Shaping a helical minibinder against a DsbA family protein

The target is a DsbA family protein from Streptomyces, possibly a single domain of it.

Target sequence: MNDSSPDAPAAPAAPVVLDIWCELQCPDCRRALEDLRALRARYGDRLEPRLRHFPLEKHKHAFAAAQAAEEAVAQGQGWPYVEAVLARVEELERAGEPLLVEVARELGLDAEEFDTALIDGRHILIVDADQAEGKAIGVTGTPTYVIGDERLDGGRSQEGLRARIEEIADRLLAASGS

Starting binder, 66 residues: MSEAQEELIEILIERVEASGDWREAARAFGREYWEEIQELEDLREFREEVLEVKEAFEEAQRERAQ

Co-folded model of the target and the binder:
């Protein structure tokens, strides 16, 4: 009798990490989220996008928005929050912190905790560490992607950027024997 | 680096090692000690030391995983 147990699941391979250095007052980051949606649809759990904060000094609300995004991460809705704020990026410039709290409330996040988190410093060290790491590896603008050993500038209009990310992801996934 | 700065960094190191999660430890640390951190004489130097703690912790994790 053949013991053919063909359906034992393979151990899941570690996902390919896609670091995305961005900030929420950057209009180019809004456009990049369309590509992120497509990448997540294609790769599912084999691709792990990670939000890396890089507030640009010229954008006066970017640091507060990075803290807000980190609080949304802590509450389990990081990417939905980033997408919602970026969808209103022009409004953020005018409205500042009130918009950040309004979006949290609209998403059903704990708005009282959100207000406190913007004041009590809990996220400042995380945002600082992300920004310093970005500078150390040569990030100078947003969005910037890091996947494997490659850093890709995604600012303004980057034709072929998604295809390049897919090429690298496919190579990395093939190398890990998946 | 002042004595206050050194004490804060030691606390952060202990939190990071105990939790095993940089972001979780950094959140709890910042929430608890932000008033003290704001009063440091050289906040920029302190922030650079925090980055060094993060990097050392992550390097140690990578070495254990190999």
């Amino acid at each position: 009798m053949n013991d053919s147990s063909p359906d034992a699941p393979a151990a899941p391979a570690a996902p390919v990490v896609l670091d995305i250095w961005c900030e929420l007052q950057c209009p180019d980051c809004r456009r990049a989220l369309e590509d992120l949606r497509a990448l997540r649809a294609r790769y599912g759990d084999r691709l792990e996008p990670r939000l890396r904060h890089f507030p640009l000094e010229k954008h006066k609300h970017a640091f507060a928005a990075a803290q807000a995004a980190e609080e949304a991460v802590a509450q389990g809705q990081g990417w939905p929050y980033v997408e919602a704020v970026l969808a209103r990026v022009e409004e953020l410039e005018r409205a500042g912190e009130p918009l950040l709290v309004e979006v949290a409330r609209e998403l059903g996040l704990d708005a009282e905790e959100f207000d406190t988190a913007l004041i009590d410093g809990r996220h400042i060290l995380i945002v600082d560490a992300d920004q310093a790491e970005g500078k150390a590896i040569g990030v100078t603008g947003t969005p910037t992607y890091v996947i494997g050993d490659e850093r890709l500038d995604g600012g303004r209009s980057q034709e072929g950027l998604r295809a390049r990310i897919e090429e690298i992801a496919d190579r990395l996934l093939a190398a890990s024997g998946s | 680096m002042s004595e206050a700065q050194e004490e804060l960094i030691e606390i952060l190191i202990e939190r990071v090692e105990a939790s095993g999660d940089w972001r979780e430890a950094a959140r709890a640390f910042g929430r608890e000690y932000w008033e003290e951190i704001q009063e440091l004489e050289d906040l920029r130097e302190f922030r650079e030391e925090v980055l060094e703690v993060k990097e050392a912790f992550e390097e140690a994790q990578r070495e254990r995983a190999q």

Every structure and every effect on binding described here is computed, not measured.

The binder lays its second and third helices against a mostly helical surface of the target. Binder Phe29 and Val50 rest on target Leu125, while binder Arg23 and Arg27 lie against target Ile126. Around this nonpolar patch, binder arginines and a lysine form salt bridges with target acids, including Glu70, Asp128, Asp130 and Glu133. Each step alters the incumbent, the best design so far, and is compared with it.

1. V50I enlarges binder Val50, which sits in helix 3 against target Leu125. With this substitution, predicted binding comes out far weaker than for the starting design, which remains the incumbent. The variant has no reliable pose, so its contacts are unknown. There may be no room for another carbon here.

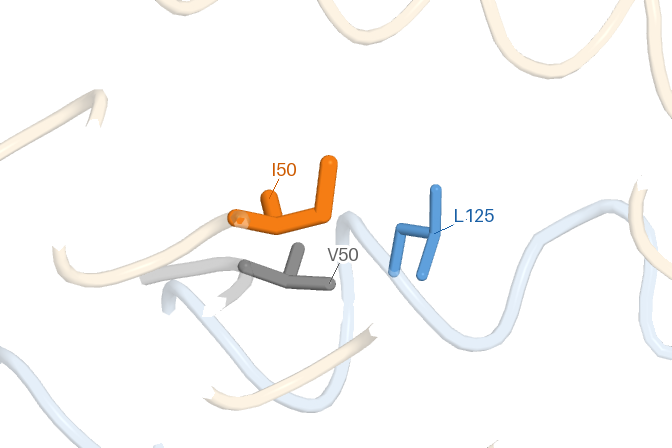
V50I beside target Leu125, with the old side chain in gray, the new one in orange and target residues in blue. Throughout, dashed lines are the polar contacts of just the one model drawn; some don't hold up in repeat predictions, and the text doesn't count them.

2. V50S gives the same neighbor of Leu125 a small, polar side chain. The predicted outcome for engagement of the target is an improvement, and Ser50 is carried forward. Serine still touches Leu125, while binder Leu12 now reaches that residue and binder Trp22 meets target Ala129. Binder Arg31 also moves away from the like charge of target Arg122. Less bulk probably lets the helices settle more comfortably.

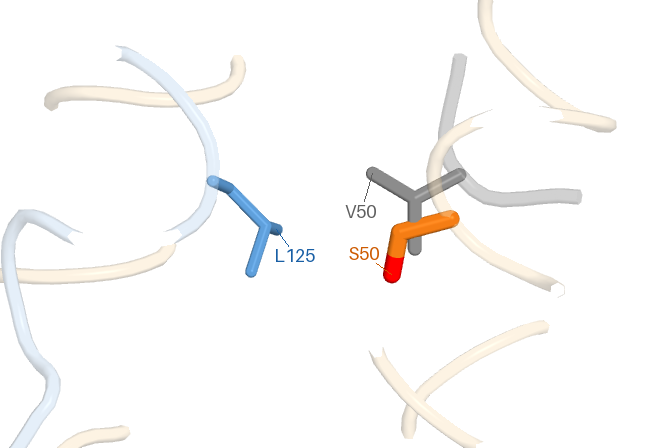
V50S beside target Leu125.

3. L43Q and F46N make two helix 3 residues polar: Leu43, which grazes target Ile124, and Phe46, which lies against Leu125. The computed effect on binding, judged against the incumbent, is a large reduction, and both are dropped. No dependable pose emerges. Amides would cover these nonpolar target residues poorly, although neither substitution can be blamed individually.

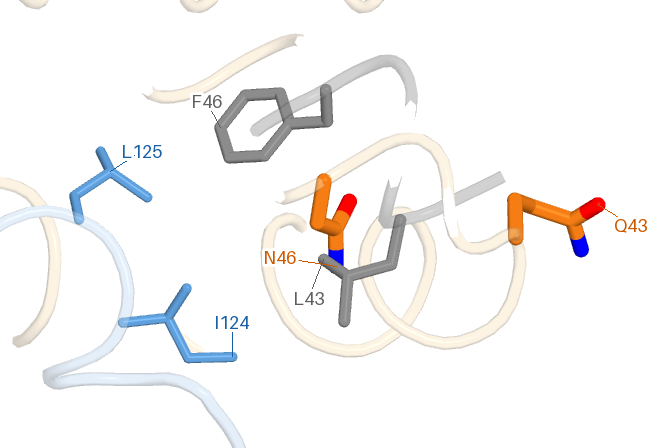
L43Q and F46N near target Ile124 and Leu125, with the variant laid onto the earlier design's pose.

4. L12K puts a charge in helix 1, where binder Leu12 contacts Leu125. Predicted affinity stands far below that of the incumbent, so leucine stays. The variant cannot be placed on the target with confidence. Burying lysine among nonpolar groups is costly and could disturb either the interface or the binder's own core.

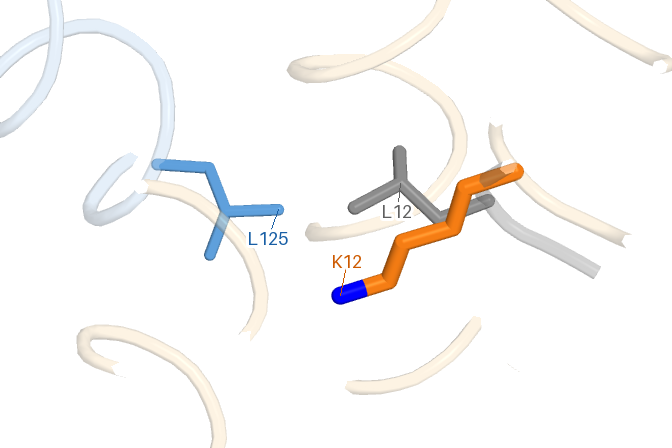
L12K near target Leu125, with the variant laid onto the earlier design's pose.

5. A26V adds two methyl groups to a helix 2 residue that only brushes target Leu125 and Ile126. Modelled binding comes out stronger, and Val26 joins the incumbent. Valine sits firmly against both residues, apparently filling space that alanine leaves open. The gain comes even though binder Leu12 eases off Leu125 and binder Arg23 loses its salt bridge to target Glu70.

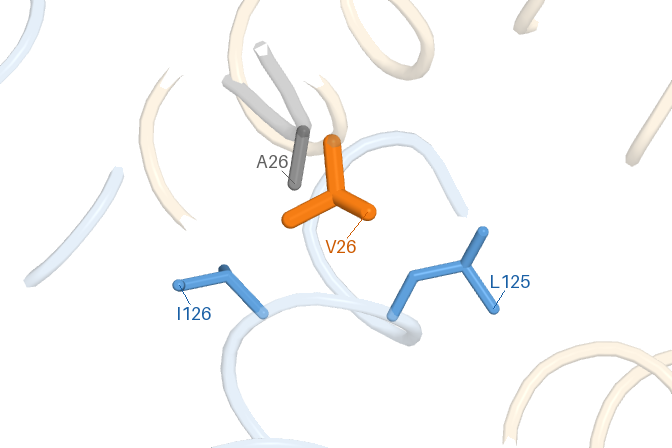
A26V with target Leu125 and Ile126.

6. F29G removes the helix 2 aromatic ring that rests on Leu125. The predicted outcome is a large loss, and Phe29 is retained. Glycine makes no lasting target contact, and the interface shifts: binder Ile37 moves onto Leu125, Ser50 leaves it, and hydrogen bonds form to the target backbone at Asp120 and Arg122. These seem a poor exchange for the ring, and glycine may also loosen the helix.

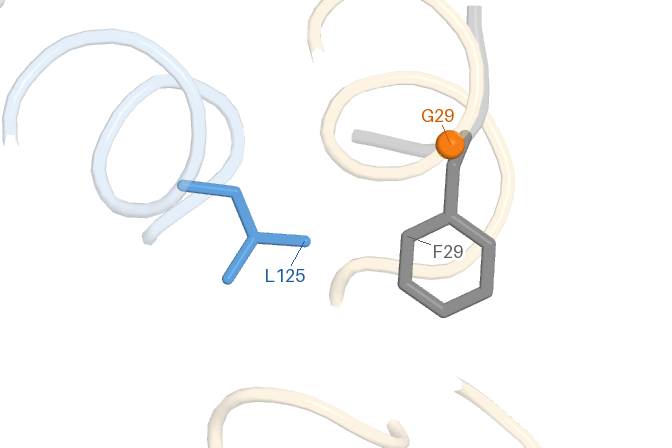
F29G beside target Leu125.

7. G30T adds a side chain to binder Gly30, a helix 2 residue in faint contact with target Arg122. The computed effect on binding is a large reduction, so the incumbent is unchanged. Threonine hydrogen-bonds to the Arg122 backbone and touches Leu125, while binder Ile37 loses target Gly121. The new contacts do not explain the decline, but a side chain here may hinder the helix's close approach.

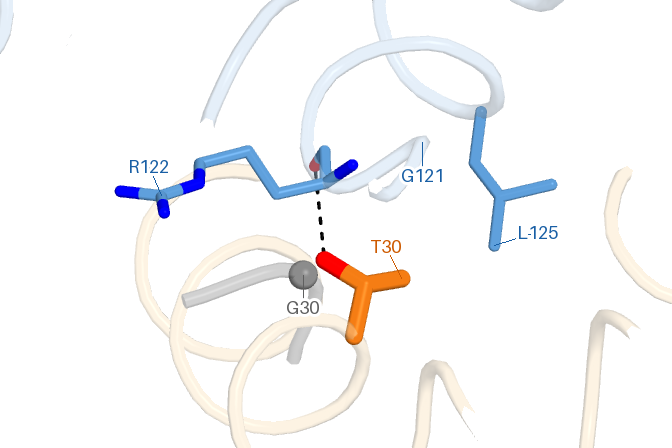
G30T with target Gly121, Arg122 and Leu125.

8. R23Q replaces a helix 2 arginine that forms a salt bridge with target Asp130, hydrogen-bonds to the backbone of target Leu51, and lies against target Ile126 and the like-charged Arg52. Predicted affinity stands below that of the incumbent, and arginine is kept. Glutamine still touches Ile126 and hydrogen-bonds to Asp130, but no longer reaches the strand carrying Leu51. Arginine's length and charge appear to outweigh any repulsion from Arg52.

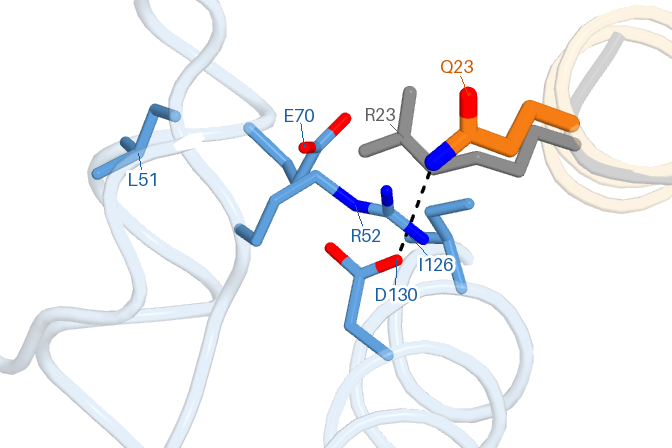
R23Q with target Leu51, Arg52, Glu70, Ile126 and Asp130.

9. G30D places an acid where binder Gly30 skims target Arg122. Predicted binding comes out far weaker, and glycine stays. Aspartate presses against Arg122 and Leu125 without forming a salt bridge, and although binder Arg23 regains Glu70, binder Ile37 again loses Gly121. Two different side chains producing the same decline suggest a shortage of space.

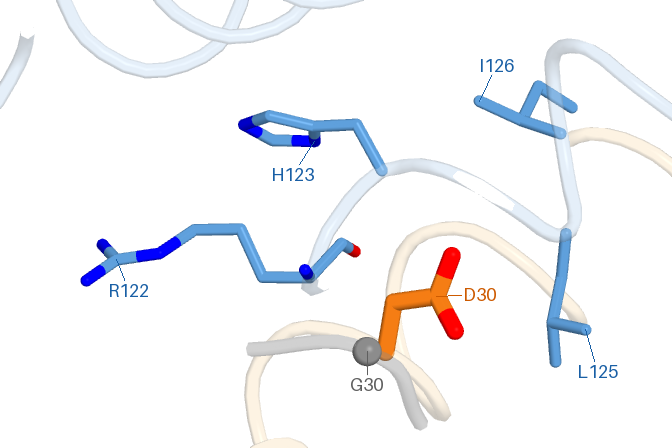
G30D with target Arg122, His123, Leu125 and Ile126.

10. L12A and I37L shorten binder Leu12, now only just touching Leu125, and reshape Ile37, which sits in helix 2 against target Gly121. The modelled outcome for engagement is a large loss, and neither is adopted. Ala12 remains marginal, and Leu37 only skims the target from Asp120 to Arg122. Such modest contact changes explain little; one or both substitutions may disrupt packing within the binder.

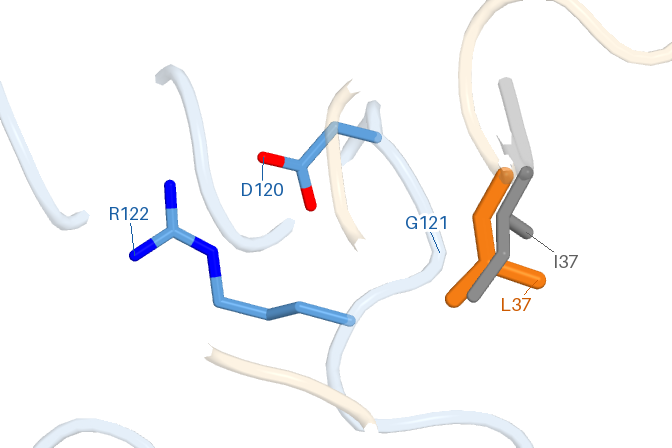
I37L with target Asp120, Gly121 and Arg122.

11. K54F and E58L make two charged helix 3 residues nonpolar. Lys54 touches target Ala129, and Glu58 lies near the like charge of target Glu133. The predicted effect on binding is an improvement, and both are carried forward. Phe54 spreads across target Leu125, Asp128 and Ala129, while Leu58 covers Ala132 and Glu133, which binder Trp22 now also reaches. Wider nonpolar coverage and relief of charge repulsion are both plausible causes, and the credit belongs to the pair.

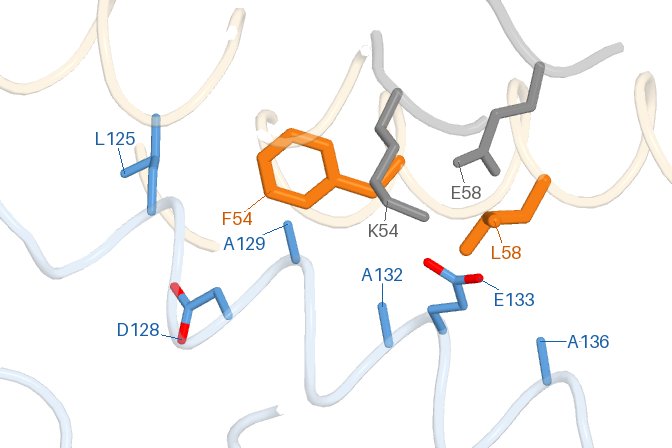
K54F and E58L with target Leu125, Asp128, Ala129, Ala132, Glu133 and Ala136.

12. R27A trims a helix 2 arginine that pairs with target Glu70 and leans on Ile126. Predicted affinity stands about level with that of the incumbent, which keeps Arg27. Alanine still touches Ile126, and binder Arg23 takes over the salt bridge to Glu70. That exchange may be why the long side chain is dispensable.

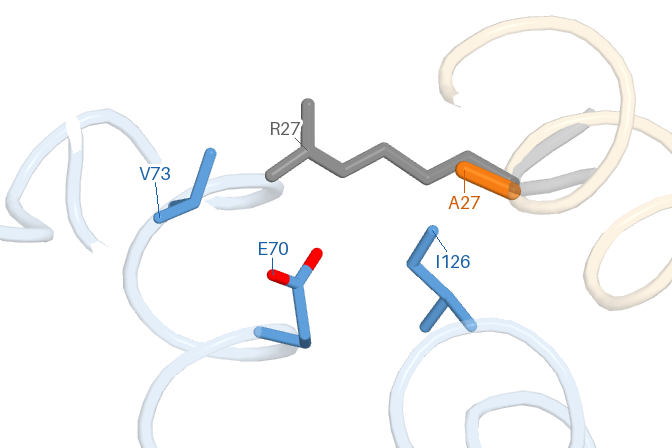
R27A with target Glu70, Val73 and Ile126.

13. V26R and F54K put positive charges in place of binder Val26, on Leu125 and Ile126, and Phe54, on Leu125, Asp128 and Ala129. Computed binding comes out far weaker, and both are discarded. No trustworthy pose is found. Earlier designs accommodate Lys54, so a bulky arginine forced against the nonpolar patch is the likelier cause, though it is not tested alone.

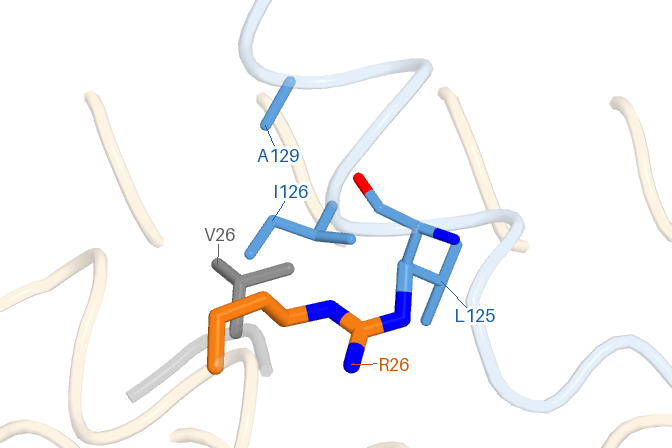
V26R with target Leu125, Ile126 and Ala129.

14. R23F and Q38H alter opposite ends of helix 2: Arg23, with its bonds to target Asp130 and the Leu51 backbone, and Gln38, which touches target Asp120. The predicted outcome is a loss, and the incumbent stands. His38 keeps the Asp120 contact, but Phe23 lies against target Arg50 and Arg52, giving up Ile126 and both polar bonds. This agrees with the result for R23Q, although His38 may contribute.

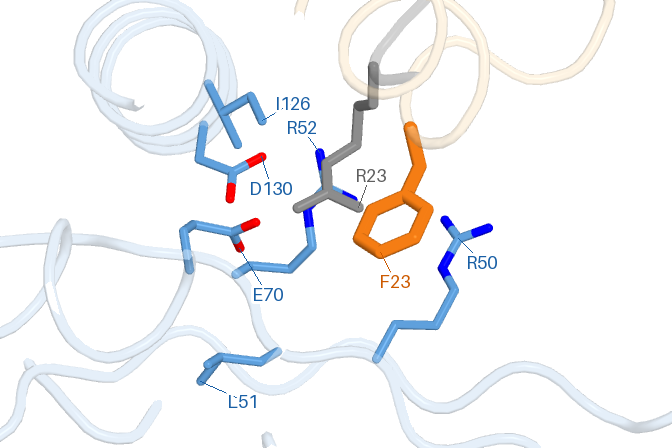
R23F with target Arg50, Leu51, Arg52, Glu70, Ile126 and Asp130.

15. Q38R introduces a positive charge where binder Gln38 rests on target Asp120. The modelled effect on binding is roughly neutral, and glutamine stays. Arginine only grazes Asp120 and forms no salt bridge, suggesting that an opposite charge nearby adds little unless the groups actually pair.

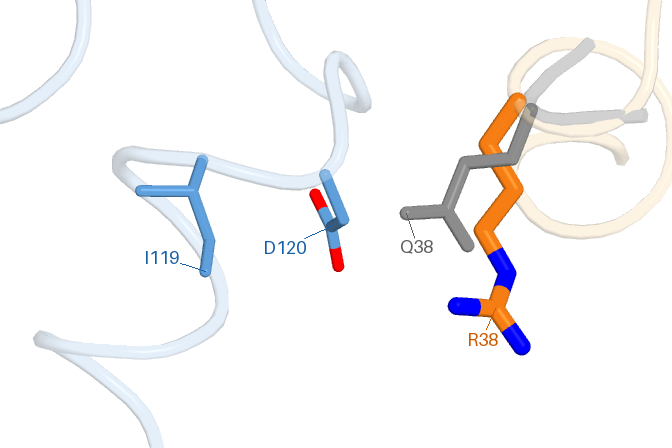
Q38R with target Ile119 and Asp120.

The best design is the incumbent from step 11, carrying A26V, V50S, K54F and E58L. Its interface is modelled with confidence, and its predicted binding is far stronger than that of the starting design.

Final binder: MSEAQEELIEILIERVEASGDWREAVRAFGREYWEEIQELEDLREFREESLEVFEAFLEAQRERAQ

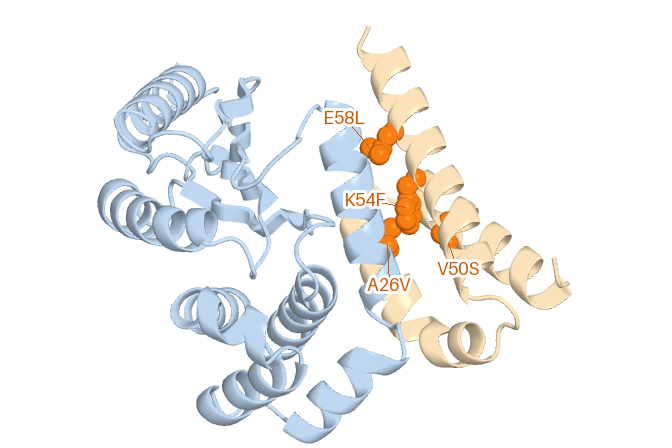
The final complex, with the target in pale blue, the binder in pale orange and side chains that differ from the start as orange spheres.

Against this target, the predictions favor a closely fitted, largely nonpolar pocket around target Leu125 and Ile126, built from binder Leu12, Val26, Phe29 and Phe46. Binder Phe54 and Leu58 together extend that cover along the target helix to Ala129, Ala132 and Glu133. Size matters as much as chemistry: position 26 does better with valine than alanine, whereas position 50 prefers a small serine and position 30 prefers glycine to either side chain tried.

At the rim, the predictions favor arginine at binder position 23, where it reaches both target Asp130 and the backbone of target Leu51. Positions 27 and 38 appear more forgiving. They argue against charged or amide side chains in the nonpolar pocket, removal of the Phe29 ring, and added bulk at positions 30 and 50, even where that bulk offers new contacts.